# Fitting a nanobody to an EthD family reductase

How does a binder grip a surface where oily side chains sit among charged ones? At this site on an EthD family reductase from Alkalihalobacterium, helices lie beside strands, presenting aromatic rings, small residues, acids and bases. Covering the nonpolar parts releases water, but any charge buried along the way needs a partner.

The target sequence, possibly a single domain: MAKLLVVYDQPTNKEGFDAHYFGTHIPLAEKLPNVKSVQANRVLGVQNSDLNPYLVVQIEFDNMEELNQNMGSPQGKELTADGKNLMEFISKPPTIMIVD

The starting nanobody: QVQLVESGGGLVQAGDSLRLSCAASGRTSGNYMDGWFRQALGKEREFVAVIFSDSGSTYYTDSVKGRFTISRDNAKNTVYLQMNSLKPEDTAVYYCARIVLDRDGYTVIRRSDYYWGQGTQVTVSS

Modelled complex:
């Protein structure tokens, strides 16, 4: 199992971010071939950190090979390219981690 | 559980106006957005417009800004899409959607938090 863990900090425009993210970005993520799941969770609290996170997103794949194939696919490139559209509503790119 | 029913689609000429309605039944606790998506033949469904349940703020895709207006009648639990200056490229099946942004004290957003209507066809001839 392999997961993309994506952390967005507090947006400069929260409603604009939500409208674009859930109206456009999530549907693009759902088009990834062989994606096991896509989940987004609003951050309710933070302890012991200077981070100011807003949204944590997990995209789950069966393994690293599937993750690499999906992200390298036309659909994966379209998803990555849409990240530029989100920058209108946030001050810095999200933190992206790959976890098991 | 929420059910959404669209109406108001049809065949019109370029430059005409049309108003779509989306009647919601059932309850949604917490904050949500109601909105419209469209899917043209051979294309993927795309975002058109949303209206936020708490603030009433609206957001539009660039291609419809200035031509389309989304609005809400809380008494009727109905969302409208006023489409002015219609173009042939606006031809699509239009879907009403509700996107739940939080639930009962926790904010968890998943694929299961999207609710969809059945769609209504809008056809704009030259």

Numbering runs sequentially along each chain, without an antibody scheme. All structures and binding effects here come from calculation, with no laboratory measurement. Each trial makes swaps in the template, the best binder so far, and is compared with it.

At the start, the binder's CDR2 loop meets the target's helix around E15 and A19. Its CDR3 loop covers F22, pairs with the strand at A40 and R42, and reaches E30.

## 1. S57H, L101E and T107Y

These swaps are predicted to be strongly deleterious. In the template, S57 hydrogen-bonds to the target's E15, L101 rests against F22, and T107 pairs with the backbone of R42. The variant cannot be placed reliably, so its contacts offer no explanation and no single swap can be blamed. We keep the template.

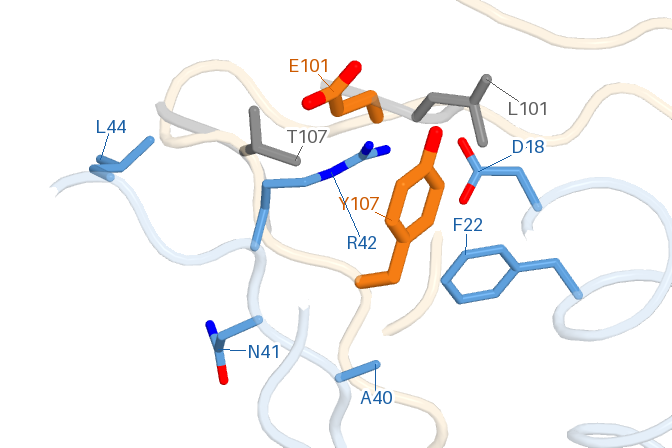
T107Y and L101E laid onto the earlier pose near target D18, F22 and R42, with old side chains gray, new ones orange and target residues blue. Throughout, dashed lines are the polar contacts of just the one model drawn; the text follows the consensus of the predictions, so the two can differ.

## 2. S57N and Y59S

This pair is expected to hurt. N57 retains the hydrogen bond to the target's E15 and adds packing. Y59, however, lies across E15, G16 and A19, hydrogen-bonding to N13 and the G16 backbone, whereas serine only grazes A19. Glycine and alanine leave room for a flat ring against a helix, so losing that ring is the likelier cause. Neither swap stays.

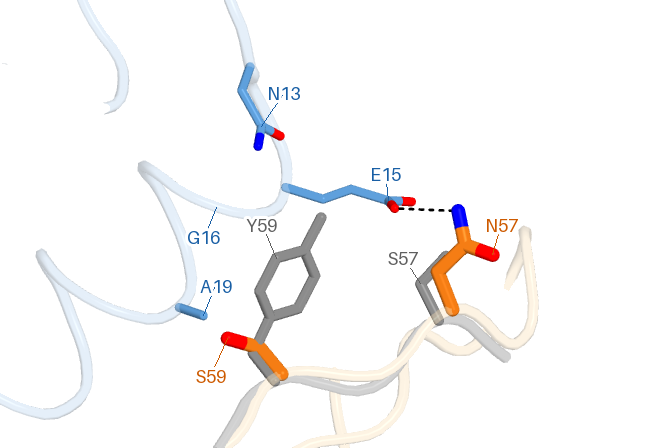
Y59S and S57N beside target N13, E15, G16 and A19.

## 3. M33I and F52K

Binding is predicted to weaken sharply. The template's M33 and F52 both cover the target's D18 and A19, and F52 also touches E15. Lysine might seem a match for those acids, yet no dependable pose emerges. Perhaps the patch needs a ring's broad face, though the branched isoleucine could also be at fault. The template stands.

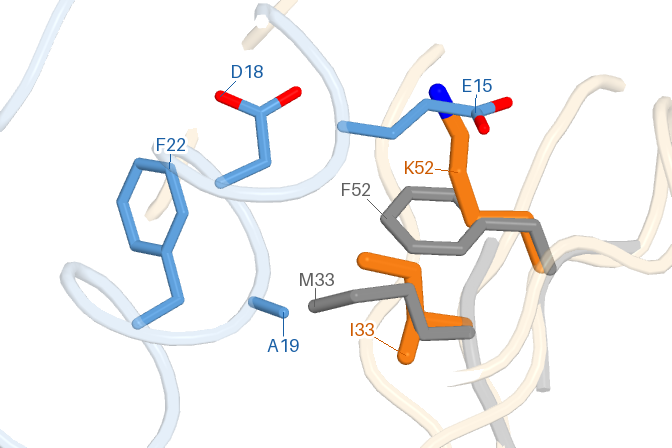
F52K and M33I laid onto the earlier pose near target E15, D18, A19 and F22.

## 4. F52H and S57R

A large loss of binding is predicted for this combination. It alters the binder's ring over target E15, D18 and A19, along with the serine bonded to E15. Histidine is more polar than phenylalanine, and arginine needs far more room than serine. Either could matter, but the new pose is too uncertain to tell, and both are discarded.

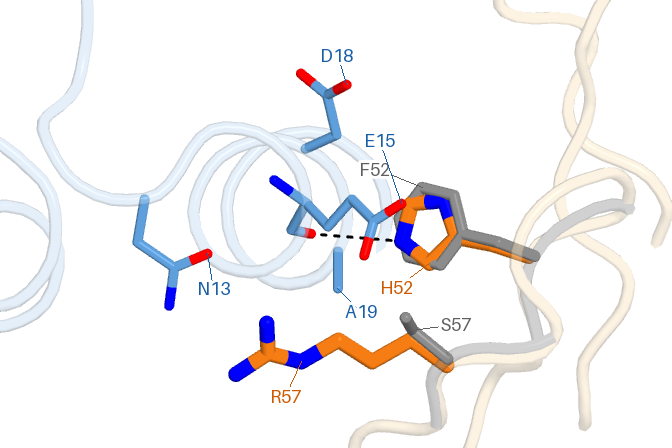
F52H and S57R with target N13, E15, D18 and A19.

## 5. I109W, R110S and R111H

The predicted effect is neutral. W109 preserves isoleucine's contacts with the target's F22 and A40, including the backbone hydrogen bond, and also reaches I26. S110 loses arginine's faint touch on Q39, while H111 turns the salt bridge with E30 into a hydrogen bond. Extra packing may offset weaker electrostatic attraction. The template is unchanged.

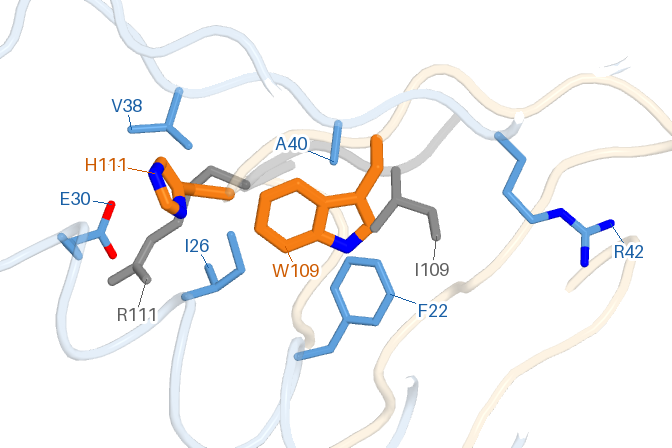
I109W and R111H among target F22, I26, E30 and A40.

## 6. T107Y and V108P

Together these are predicted to be beneficial. T107 touches just R42 on the target, but tyrosine spreads over Y21, F22, A40, R42 and L55. P108 settles against F22, where valine only brushes A40 and N41.

The surroundings adjust too. The binder's M33 gains F22, R110 gains E30, and I109 exchanges F22 for V38. Backbone hydrogen bonds from positions 107 and 109 disappear, so broader nonpolar burial apparently outweighs them. This becomes the template.

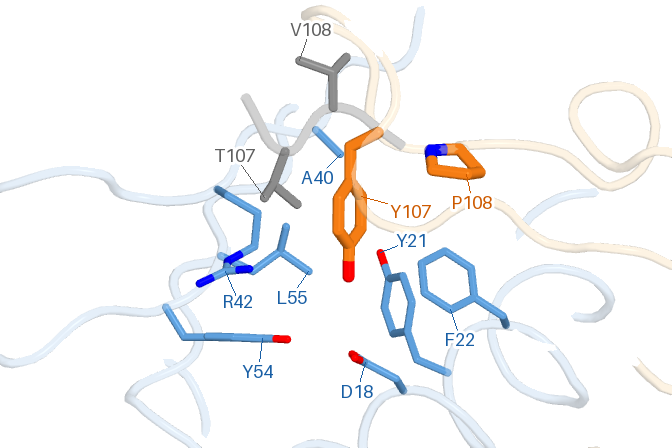
T107Y and V108P near target Y21, F22, A40, R42 and L55, with the old binder laid onto the new pose.

## 7. D54S, P108V and R111K

We expect this set to hurt. S54 removes a negative charge near the target's E15, which ought to be favorable. But K111 loses arginine's salt bridge and hydrogen bond to E30 and its contact with P27. V108 lets go of F22, and the binder's unchanged Y107 leaves F22, A40 and L55. That suggests proline, a rigid residue, helps position the tyrosine, although this trial does not isolate it. Nothing carries forward.

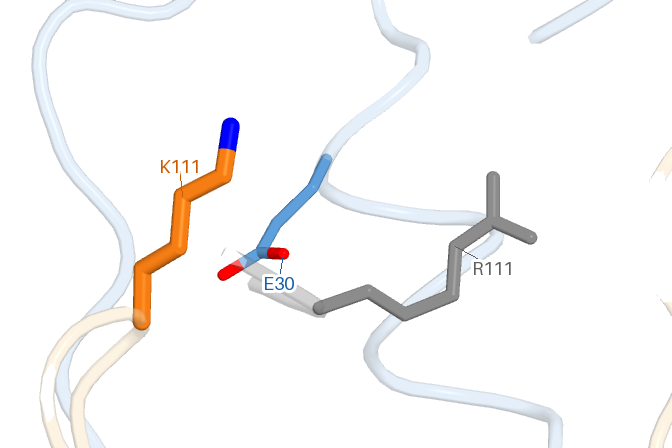
R111K beside target E30, with the old binder laid onto the new pose.

## 8. L101D and I109V

These swaps are predicted to strengthen binding. D101 gives up leucine's contact with the target's F22 and forms a salt bridge with R42, despite approaching the like-charged D18. The smaller V109 still covers V38, Q39 and A40, and the binder's M33 regains D18. The salt bridge is a plausible source of the gain, with Y107 and P108 still covering F22. Both swaps enter the template.

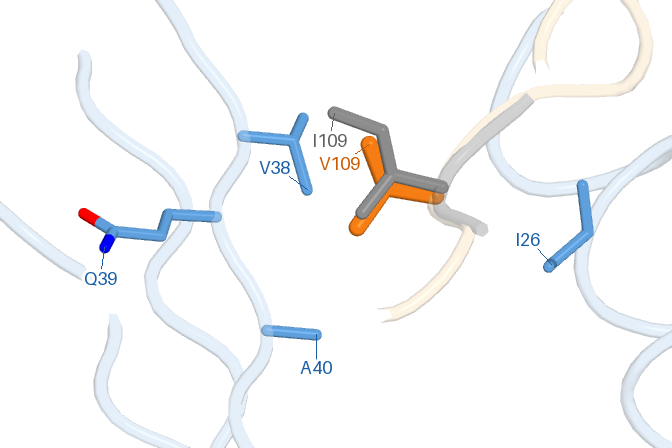
I109V against target V38, Q39 and A40, with I26 nearby.

## 9. I99V and Y107W

Here the prediction is essentially no change. V99 touches the target's F22 just as isoleucine does. W107 keeps tyrosine's partners, adds D18 and Y54, and makes a backbone hydrogen bond to A40. The contacts do not explain why this wider footprint brings no gain. We retain I99 and Y107.

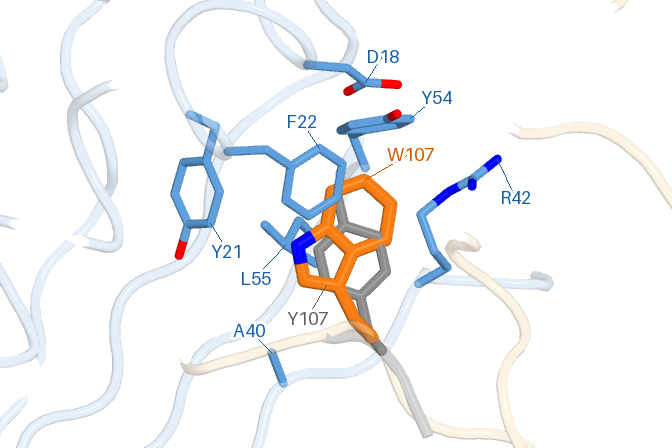
Y107W among target D18, Y21, F22, A40, R42, Y54 and L55.

## 10. V50L, G105S and R110Y

This trio is expected to hurt badly. In the template, V50 meets the target's A19, G105 skims N41, and R110 lies against E30. Leucine could crowd the helix, serine could restrict the loop, and tyrosine removes a positive charge near an acid. With no trustworthy pose these remain guesses, and the swaps are dropped.

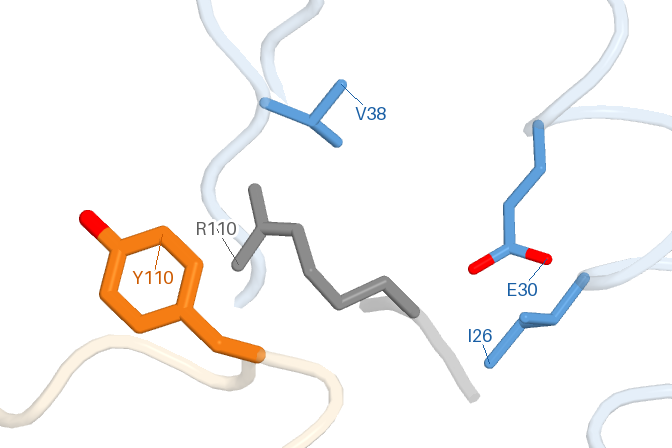
R110Y laid onto the earlier pose near target I26, E30 and V38.

## 11. F52G and Y114E

The predicted effect is severely deleterious. Glycine removes the binder's ring over target E15, D18 and A19. Glutamate replaces a tyrosine that both leans on F22 and hydrogen-bonds to its backbone. The variant has no credible placement, plausibly because it loses aromatic cover in two places. Both rings stay.

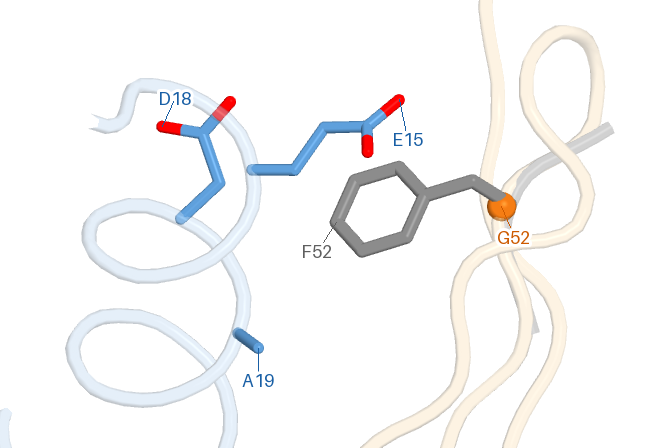
F52G laid onto the earlier pose beside target E15, D18 and A19.

## 12. I99Q, V109T and S112V

Much weaker binding is predicted. The swapped positions keep their target partners: F22 for Q99, V38 through A40 for T109, and a glancing contact with E30 for V112. Yet the pose shifts, and the binder's Y107 and P108 leave F22 as F37 moves onto it. Polar groups at 99 and 109 may sit poorly against nonpolar surfaces even while touching them. The template holds.

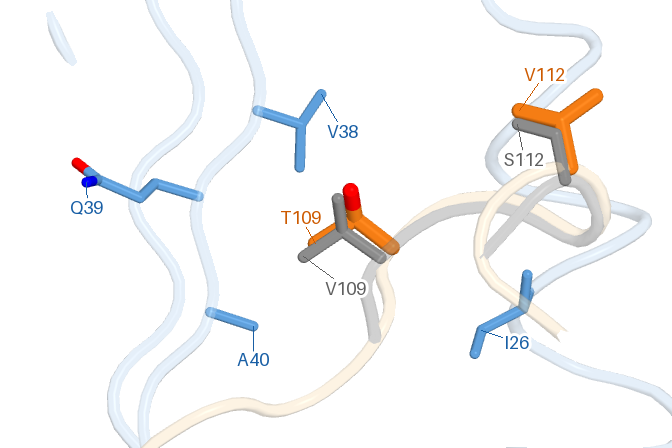
V109T and S112V, with target I26, V38, Q39 and A40.

## 13. Y59K and Y114L

This pair is predicted to weaken binding greatly. Each tyrosine combines packing with a hydrogen bond to target backbone, Y59 at G16 and Y114 at F22. Lysine has no flat face and leucine no hydroxyl, so neither is likely to do both jobs. The new pose is unresolved, leaving their shares of the loss unknown. We keep both tyrosines.

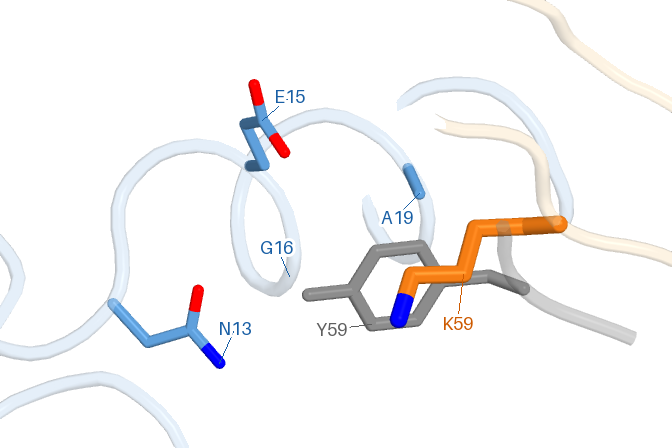
Y59K near target N13, E15, G16 and A19.

## 14. S57H, D101E and Y106L

This set is expected to help. H57 maintains the hydrogen bond to the target's E15 and adds packing there. E101, one methylene longer than aspartate, forms salt bridges with both K14 and R42, though D18 remains close. Neither residue at 106 makes lasting target contact, so the gain probably comes from the other swaps. All three join the template.

Notice that H57, E101 and Y107 are the very residues that fare so poorly in trial 1. The binder now differs at 106, 108 and 109, so their value apparently depends on the surrounding loop.

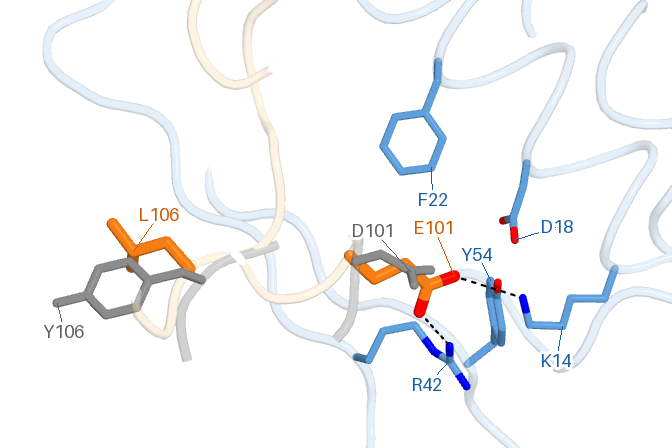
D101E and Y106L, with target K14, D18, F22, R42 and Y54.

## 15. Y107D and R111E

These swaps are predicted to be highly deleterious. Aspartate replaces the binder's ring against target F22, A40, R42 and L55, while glutamate reverses the charge that pairs with E30. No convincing pose results. Lost burial and charge repulsion are both reasonable suspects, and neither swap is kept.

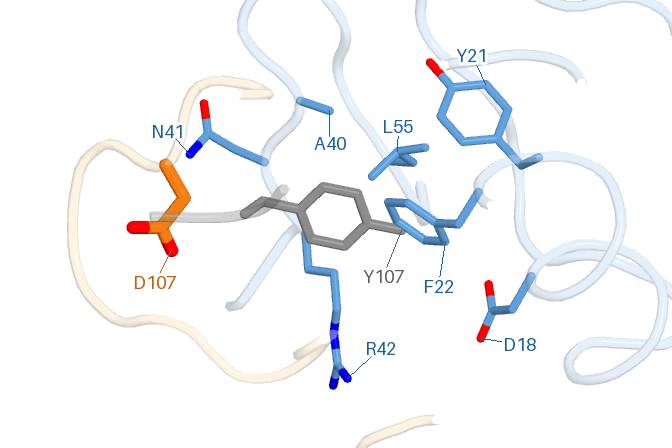
Y107D near target Y21, F22, A40, R42 and L55.

## 16. H57Y, R110S and Y114N

A steep drop in binding is predicted. Y57 hydrogen-bonds to the target's N13 instead of E15, while S110 and N114 lose their holds on E30 and F22. The binder shifts: Y59 reaches H20 and F89, but M33 leaves D18 and F22, and F37 leaves G23. The new contacts apparently cannot replace those around F22. The template remains.

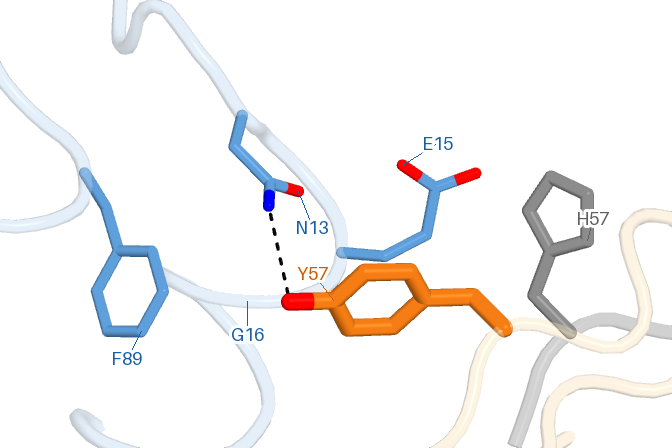
H57Y with target N13, E15, G16 and F89.

## 17. Y107W and R111K

Although chemically conservative, this pair is expected to hurt a great deal. It alters the binder's ring beside target F22 and its salt bridge to E30, and no reliable pose is found. W107 appears in the neutral trial 9 and K111 in the deleterious trial 7, casting more suspicion on lysine, but the backgrounds differ. Both swaps are set aside.

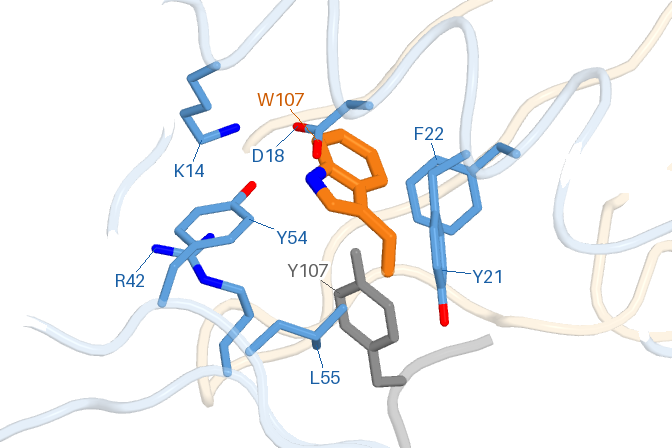
Y107W laid onto the earlier pose near target Y21, F22, R42 and L55.

## What this target wants

The best design is the template from trial 14, carrying S57H, L101E, Y106L, T107Y, V108P and I109V. Its interface is confidently modelled, and it is predicted to bind far better than the starting nanobody.

Its sequence: QVQLVESGGGLVQAGDSLRLSCAASGRTSGNYMDGWFRQALGKEREFVAVIFSDSGHTYYTDSVKGRFTISRDNAKNTVYLQMNSLKPEDTAVYYCARIVEDRDGLYPVRRSDYYWGQGTQVTVSS

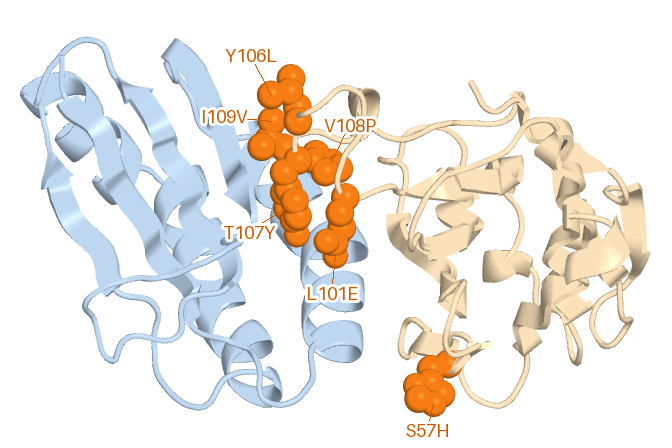
The final complex, with the target pale blue, the binder pale orange and side chains that differ from the start as orange spheres.

The predictions favor nonpolar cover around the target's F22, supplied by the binder's M33, I99, Y107, P108 and Y114, with a hydrophobic residue at 109 against the strand. Along the helix they favor the rings of F52 and Y59 and a hydrogen-bond donor at 57 for E15, while V50 covers A19 and the framework's F37 and F47 cover G23. Among the charges, they favor an acid at 101 long enough to reach K14 and R42, and arginine at 111 facing E30. The binder's E44 also pairs with the target's K31.

The same predictions argue against stripping the rings from binder positions 52, 59, 107 or 114, making 99 and 109 polar, or putting an acid opposite E30. Since every swap comes with others, these are inferences about combinations, and each is best judged together with its neighbors.